# Fitting a minibinder to a HAD family hydrolase

How does a small protein hold on to a surface where charged side chains lie beside aromatic rings and prolines? Charges need polar partners to make up for the water they lose, while nonpolar groups need close, well-shaped cover. That is the problem posed by this site on a HAD family hydrolase from unclassified Candidatus Saccharibacteria.

The target sequence, which may be one domain of the protein: MKVEAIIFDCFGVLYQGSLDHLMELCPKDRRRELKDISHSFDYGFVDSREFIDQVAEILAMTADAVTEIMQRAHVKNVLLTDYIHQLRKSYKVAMLSNIGRGTMSSLFSSEELDDLFDVVVLSGDIGMAKPEVRIYEHTSMLLGVSEDRCVMIDDMLPNLSGAEAAGMSAVLYRDVADLRKELSERFGVQ

The starting binder, 63 residues long: MRFNGLKINFKYYEYDEEELEELLEELKELGVDNPFVYYEDGDITVHFIYDNNIFFVYFDLDD

The two are predicted to dock like this:
Amino acid sequence: MKVEAIIFDCFGVLYQGSLDHLMELCPKDRRRELKDISHSFDYGFVDSREFIDQVAEILAMTADAVTEIMQRAHVKNVLLTDYIHQLRKSYKVAMLSNIGRGTMSSLFSSEELDDLFDVVVLSGDIGMAKPEVRIYEHTSMLLGVSEDRCVMIDDMLPNLSGAEAAGMSAVLYRDVADLRKELSERFGVQ
Amino acid sequence: MRFNGLKINFKYYEYDEEELEELLEELKELGVDNPFVYYEDGDITVHFIYDNNIFFVYFDLDD
């Protein structure tokens, strides 16, 4: 199999996400509400202001406190962004992220996104989300690469299953060293 | 609502193996052959799209 494109998840791969921390702070009897609003945010049914306001009400915090928690949790994976710069010499590279509207600009500048990725697909901007097959097909179309020449890199098993259902190969992300090894051994990617 | 009039639905049940199996069979009859089934935060989650509705159906495993 010949790989032409490599597709990266954001949260749990390129950045630490905040949802796990927000869930830990959430009263157990309100975790379903937090989970529901997070899915609604990822699909674009609510904007970032409404998301933060609802999370604040659920956690009994101010909106500013929620924003600070989210911002503090977002830690960039610099080893991986360095590797992506290398990969772009030989492969098309995309980001495919379940992420609510307005969040990406706080993680990457538009210049950084252009330097790292040929294509950026954000669930909240288009009303589709992983693990739905159609978001992987949409990403493949924008890349101009057939699904069977794409590899999806994600830390969530359902999202890997969705990529495989769309006809892509999938790799579970753990860290950059494991990723380099797996891409080399399975796909001949250096 | 966003693209194509999509709506999102959340359903919550206590885990029961027979009820989960009945849901999966009903989905198959409705033409939803490949729902995504996974563990998430103490729940078995069944996620699928049907008739322009996004579904998250949670089966609480308790404890």
């Amino acid at each position: 199999m010949k790989v032409e494109a490599i597709i990266f998840d954001c949260f749990g791969v390129l950045y630490q996400g905040s949802l796990d921390h927000l869930m830990e702070l959430c009263p157990k009897d309100r975790r379903r509400e937090l989970k529901d609003i997070s899915h609604s945010f990822d699909y674009g049914f609510v904007d970032s202001r409404e998301f933060i306001d609802q999370v604040a009400e659920i956690l009994a915090m101010t909106a500013d406190a929620v924003t600070e928690i989210m911002q503090r949790a977002h830690v960039k994976n610099v080893l991986l962004t360095d590797y992506i710069h290398q990969l772009r010499k030989s492969y098309k590279v995309a980001m495919l992220s379940n992420i609510g509207r307005g969040t990406m600009s706080s993680l990457f500048s538009s210049e950084e996104l252009d330097d790292l990725f040929d294509v950026v697909v954000l669930s909240g901007d288009i009303g589709m989300a992983k693990p739905e097959v159609r978001i992987y097909e949409h990403t493949s179309m924008l890349l101009g690469v057939s699904e069977d020449r794409c590899v999806m890199i994600d830390d969530m098993l359902p999202n890997l299953s969705g990529a495989e259902a769309a006809g892509m190969s999938a790799v579970l992300y753990r860290d950059v060293a494991d990723l380099r090894k797996e891409l080399s051994e399975r796909f001949g990617v250096q | 609502m966003r693209f194509n009039g999509l709506k999102i639905n959340f359903k919550y049940y206590e885990y029961d193996e027979e009820e989960l199996e009945e849901l999966l069979e009903e989905l198959k009859e409705l033409g939803v052959d490949n729902p995504f089934v996974y563990y998430e935060d103490g729940d078995i989650t069944v996620h699928f799209i049907y008739d322009n509705n996004i579904f998250f159906v949670y089966f609480d495993l308790d404890d």

All structures here are computed, and their effects on binding are estimates that no experiment has tested. Every mutation is in the binder. Each design is built from the running best and compared with it, beginning with the starting binder.

## Design 1: R2Y, Y38K

Problem: What happens when R2Y removes a charge from a loop and Y38K adds one to strand 2?

Solution: The pair is predicted to weaken binding greatly, and is dropped. Binder R2 lay against the like-charged target R101, and Y38 rested on target P158. Losing a ring against proline may outweigh any relief from repulsion, but the variant cannot be placed reliably, so its contacts are unknown.

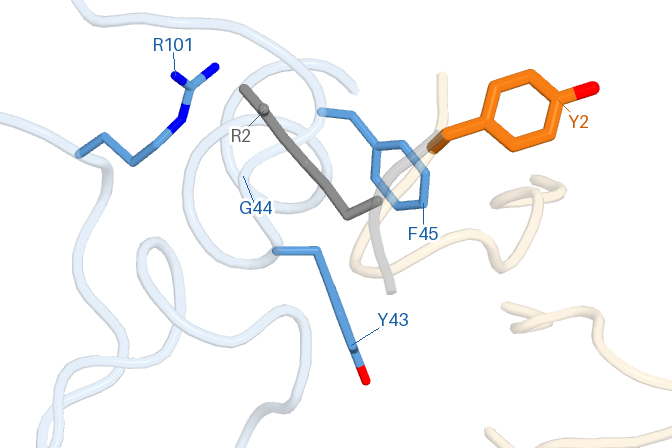
R2Y, laid onto the earlier pose near target F45 and R101, with the old side chain gray, the new one orange and target residues blue. Dashes in these pictures mark polar contacts in a single prediction; the discussion ignores those that don't recur across predictions.

## Design 2: D43P, I54V, F56L

Problem: How does the sheet respond to D43P in strand 3, with the smaller I54V and F56L in strand 4?

Solution: This design scores far below the running best and has no dependable pose. Binder D43 formed a salt bridge with target K35, I54 covered target Y43 and F45, and F56 met target H39 and Y43. Proline removes a charge and a backbone hydrogen-bond donor, while the smaller side chains probably cover less of the rings.

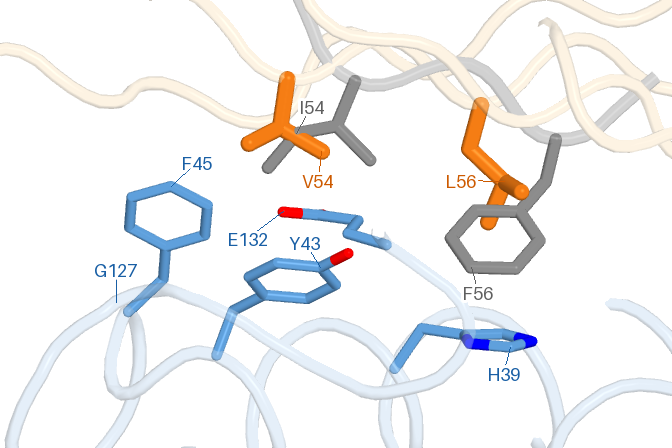
I54V and F56L near target H39, Y43 and F45.

## Design 3: Y38K, D41N

Problem: What if Y38K is paired with D41N, which neutralizes a loop residue?

Solution: Much weaker binding is predicted, again without a trustworthy pose. Binder D41 only grazed target M23 and K35, whereas Y38 lay against target P158. Both Y38K designs fare poorly, which suggests that lysine suits the proline less well, though neither tests it alone.

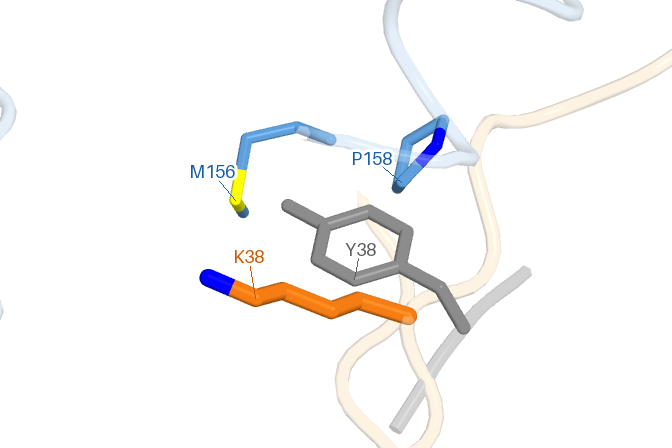
Y38K, laid onto the earlier pose beside target M156 and P158.

## Design 4: F3M, F10L

Problem: Can aliphatic side chains stand in for rings, with F3M in a loop and F10L in strand 1?

Solution: They are predicted to impair binding severely, leaving the pose uncertain. Binder F3 just brushed target I126, but F10 lay across target D36 and H39. The loss of that broad, flat face against the helix is the likelier cause.

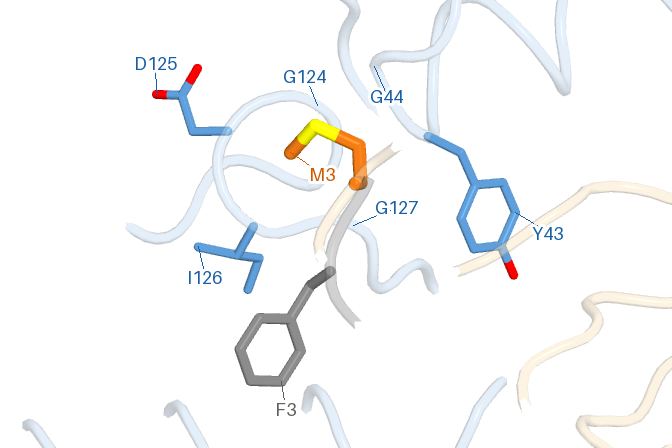
F3M near target G44, I126 and G127.

## Design 5: L6Y, D41Y

Problem: What do two loop tyrosines, L6Y and D41Y, bring?

Solution: Together they are predicted to strengthen binding, and this design becomes the running best. Binder L6 touched target F45, while Y6 instead lies along target R134 and hydrogen-bonds to it. Where D41 made only glancing contact, Y41 covers target L19, M23 and K35 and hydrogen-bonds to target D20. Tyrosine plausibly suits such mixed surfaces by offering both a ring and a hydroxyl.

Elsewhere, binder M1 picks up target F45, and binder R2 is no longer close to target R101, so neither tyrosine can take sole credit.

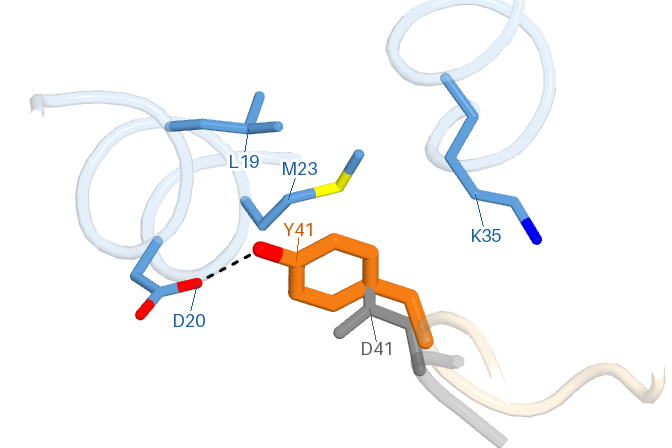
D41Y among target L19, D20, M23 and K35.

## Design 6: F10W, F36Y, Y58R

Problem: What follows from enlarging rings in strands 1 and 2 with F10W and F36Y, while Y58R charges strand 4?

Solution: The design scores far below the running best, and its placement is unresolved. Binder F10 met target D36 and H39, F36 covered target P131 and G162, and Y58 lay on target K35 while hydrogen-bonding to target D36. Larger rings may crowd their sites, and arginine may repel the lysine.

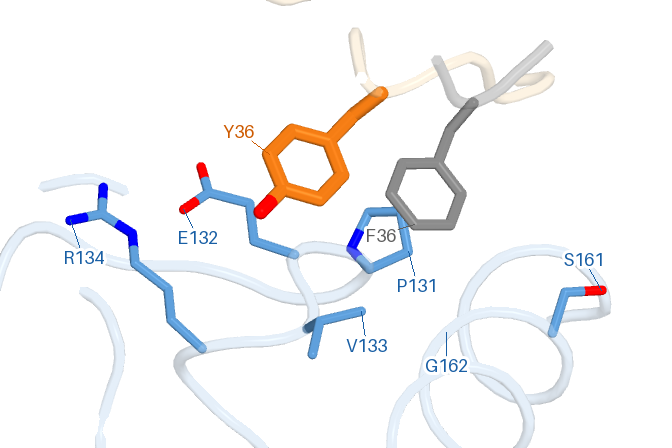
F36Y near target P131, S161 and G162.

## Design 7: H47Y, I54T

Problem: How do the hydroxyls of H47Y in strand 3 and I54T in strand 4 fit in?

Solution: A large loss of binding is predicted, with no reliable pose. Binder H47 hydrogen-bonded to target Y43 and touched both it and target P131. The longer tyrosine may not reproduce that geometry, and threonine offers less nonpolar cover for target Y43 and F45 than I54 did.

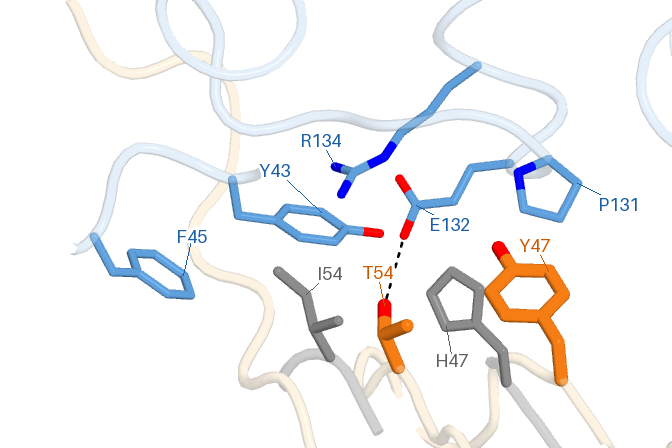
H47Y and I54T near target Y43, F45 and P131.

## Design 8: F3I, N4I, H47F

Problem: What is the effect of the loop mutations F3I and N4I, together with the nonpolar H47F?

Solution: They are predicted to weaken binding greatly, and the binder shifts. Its F3 had covered target G44, F45 and G127, with N4 skimming target I126 and G127, but neither isoleucine keeps a stable contact. Binder F47 meets target P131 and E132 and cannot make histidine's hydrogen bond to target Y43. Binder Y6 also leaves target R134, so the losses extend beyond the mutated positions.

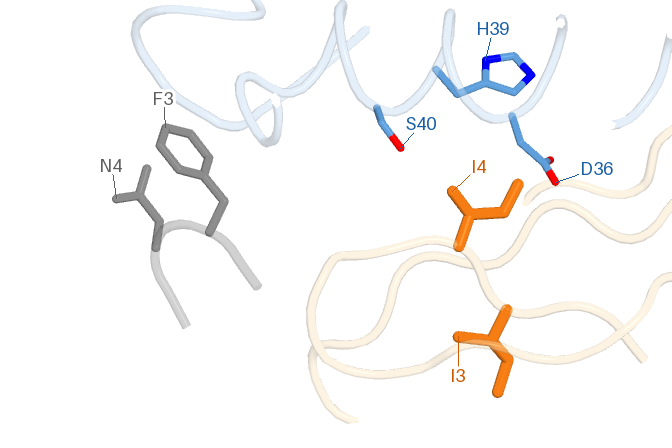
F3I and N4I, with the old binder laid onto the new pose and target D36, H39 and S40 drawn.

## Design 9: F3V, Y12W, Y58M

Problem: What comes of combining F3V in the loop, Y12W in strand 1 and Y58M in strand 4?

Solution: This combination scores above the running best and takes its place. Binder W12 keeps tyrosine's contact with target R32 and its hydrogen bond to target D36, and also reaches target K35. Indole suits such a spot, with a wide face for long basic side chains and an NH for the carboxylate.

Binder V3 retains only target F45, and M58 gives up target K35 and scarcely reaches target D36. Binder E14 gains a salt bridge with target R32, and binder I8 adds target Y43. These gains may outweigh the losses, but no mutation is isolated.

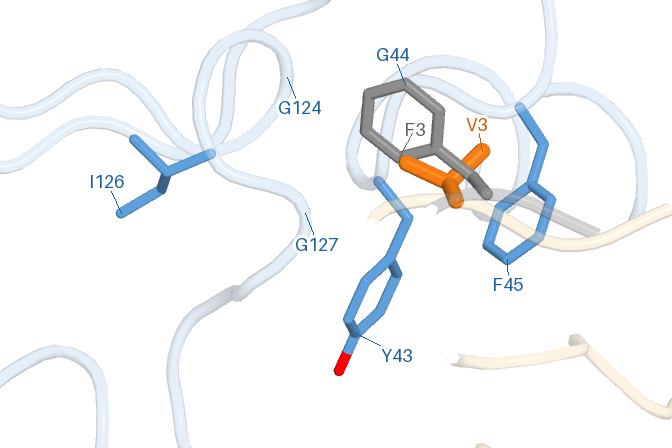
F3V near target G44, F45 and G127.

## Design 10: V3A, F36L, F56L

Problem: What if three side chains shrink, through V3A, F36L and F56L?

Solution: The set is predicted to impair binding. Binder A3 still reaches target F45. However, binder L36 keeps target P131 while losing G162, and binder L56 keeps target H39 while losing Y43. Leucine seems too small to span either pair, and a new hydrogen bond from binder H47 to target E132 apparently does not compensate.

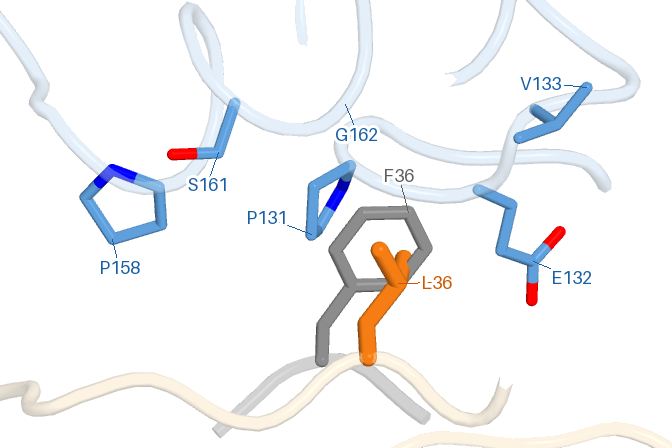
F36L near target P131 and G162.

## Design 11: V3I, Y38V

Problem: How does a larger loop residue, V3I, combine with a smaller one in strand 2, Y38V?

Solution: The result scores below the running best. Binder I3 adds target G44 to its contact with F45, and binder V38 still touches target P158. The contacts do not explain the decline, although valine may cover proline less fully than a ring does.

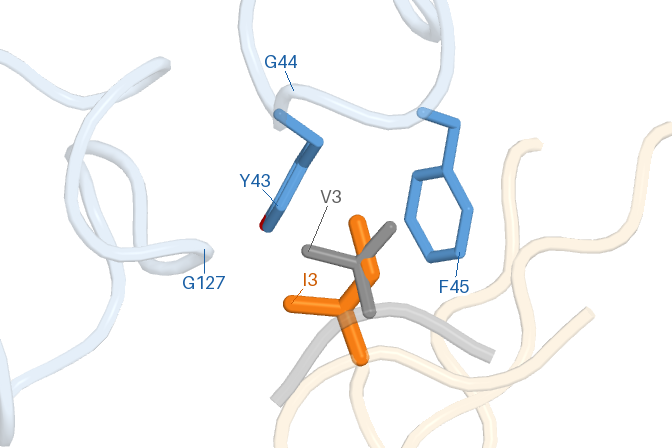
V3I beside target G44 and F45.

## Design 12: V3I, F10N, F56H

Problem: What happens when V3I accompanies two polar mutations in the sheet, F10N and F56H?

Solution: Binding is predicted to weaken sharply, and no clear pose emerges. Binder V3 touched target F45, while F10 and F56 both lay against target H39. Making both of these partners smaller and more polar probably strips nonpolar cover from the helix.

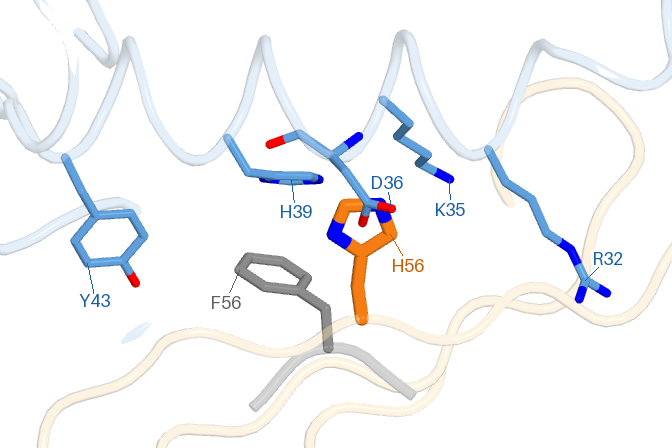
F56H near target D36, H39 and Y43.

## Design 13: Y6K, W12Y, F36L

Problem: How does the binder fare with a loop lysine, Y6K, the reversion W12Y, and F36L?

Solution: It scores far below the running best. Binder K6 hydrogen-bonds to the backbone of target G127, but puts a positive charge near target R134, where tyrosine had rested. Binder Y12 loses target K35, and binder L36 loses target G162. Target R32 gains a salt bridge with binder D43 but loses those with E14 and D60. Repulsion and reduced cover may both contribute.

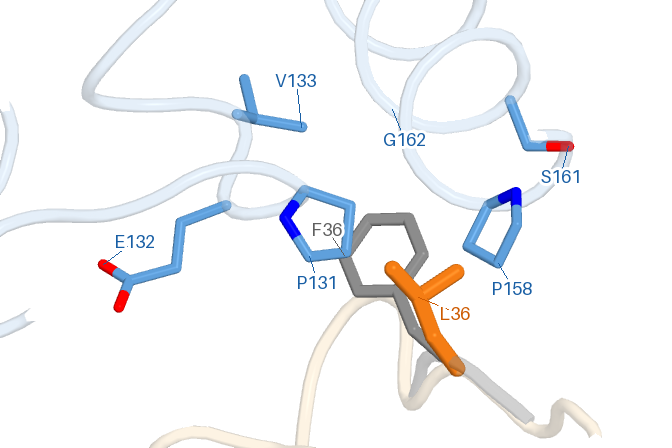
F36L beside target P131, S161 and G162.

## Design 14: R2K, D43S, D62Q

Problem: What do R2K and D62Q near the chain ends do, alongside D43S in strand 3?

Solution: Predicted binding is about unchanged, and the running best stays. Binder K2, like R2, hardly meets target F45, and binder Q62 loses a marginal contact with target K28. Binder S43 replaces the salt bridge to target K35 with a hydrogen bond, while binder E40 forms its own salt bridge to that lysine. This handover may explain the tolerance.

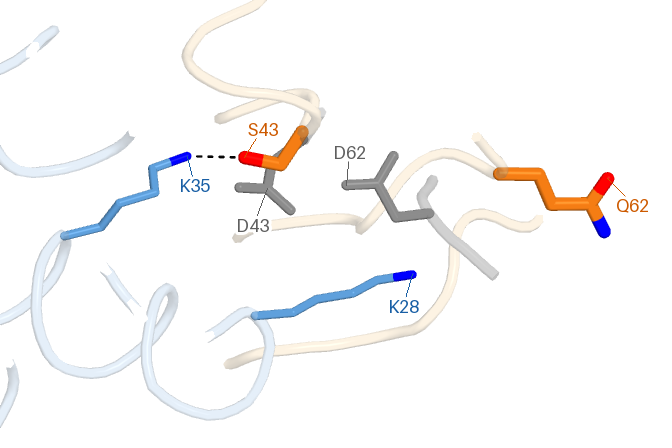
D43S and D62Q with target K35 and K28.

## Design 15: Y6F, I54V, F56R

Problem: What results when Y6F removes a hydroxyl, I54V trims a side chain and F56R introduces a charge?

Solution: These mutations are predicted to impair binding greatly, and the pose is undetermined. Binder Y6 lay on target R134, while I54 and F56 together covered target H39, Y43 and F45. Arginine among those rings is a plausible liability, since burying its charge is costly.

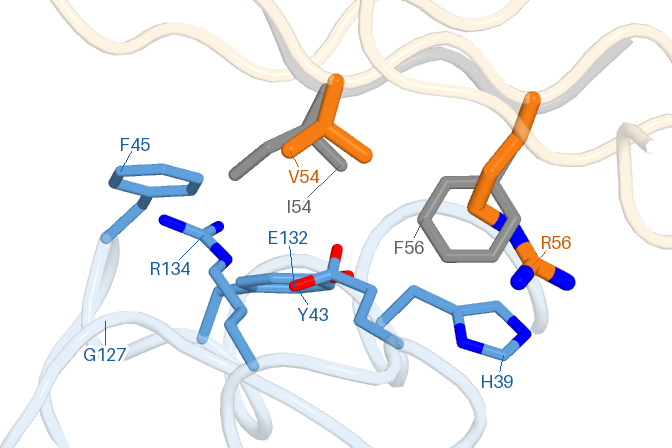
I54V and F56R near target H39, Y43 and F45.

## Design 16: I8V, F36Y

Problem: How much do a methyl group and a hydroxyl matter, as I8V in strand 1 and F36Y in strand 2?

Solution: The pair scores below the running best. Binder V8 keeps target F45 but no longer reaches Y43. Binder Y36 stays on target P131, trades G162 for E132, and hydrogen-bonds to the backbone of target V133. The new bond apparently does not repay the lost packing.

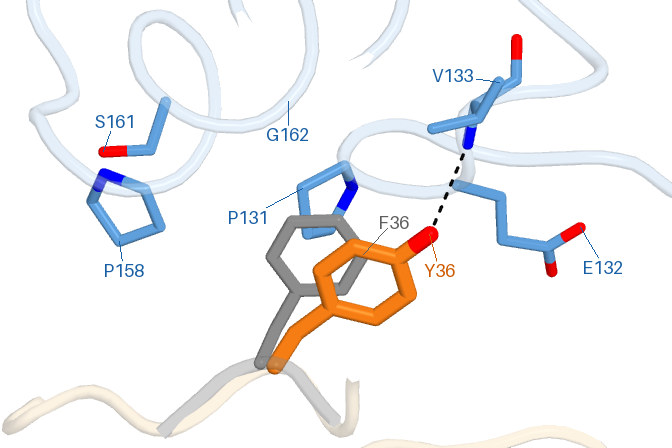
F36Y near target P131, E132, V133 and G162.

## Design 17: I8D, F10N

Problem: What if strand 1 becomes more polar, through I8D and F10N?

Solution: A steep fall in binding is predicted. Binder I8 had covered target Y43 and F45, and F10 had met target D36 and H39, but neither replacement holds a lasting contact. Binder M1 and V3 also leave target F45. These short polar side chains probably favor water over the target's rings.

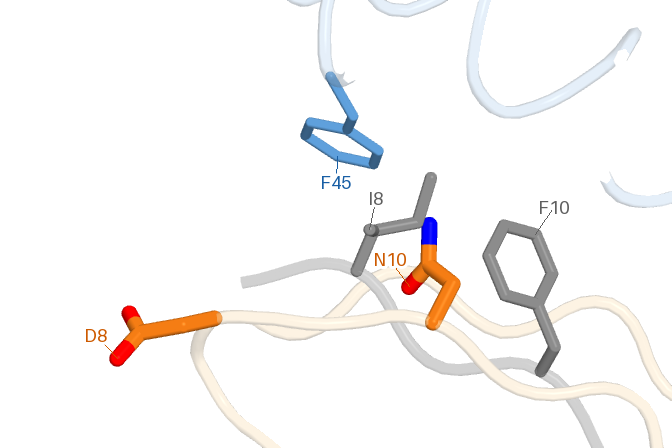
I8D and F10N, with the old binder laid onto the new pose and target F45 drawn.

## What this target wants from a binder

The overall best is design 9, which carries F3V, L6Y, Y12W, D41Y and Y58M. It scores far above the starting binder, and its interface is predicted with confidence.

Its sequence: MRVNGYKINFKWYEYDEEELEELLEELKELGVDNPFVYYEYGDITVHFIYDNNIFFVMFDLDD

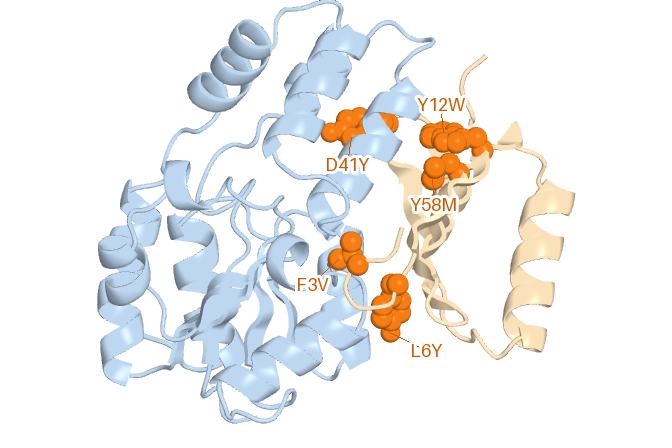
The final complex, with the target pale blue, the binder pale orange and the side chains that differ from the start as orange spheres.

Because the mutations come in groups, preferences at single positions are inferences. The predictions favor nonpolar cover over target H39, Y43 and F45, supplied by isoleucine at binder positions 8 and 54 and phenylalanine at 10 and 56. Binder H47 adds a hydrogen bond to target Y43. They also favor rings against the target's prolines, with binder F36 on P131 and binder Y38 on P158.

Where the target is charged, the favored side chains are aromatics that can also hydrogen-bond: binder Y6 along target R134, binder W12 by target R32, K35 and D36, and binder Y41 by target L19, D20, M23 and K35. Acids at binder positions 14 and 60 pair with target R32, while target K35 appears to accept a carboxylate from either position 43 or 40.

The predictions argue against shrinking the side chains that cover the target's rings and prolines, making them polar, or placing a positive charge beside target R134.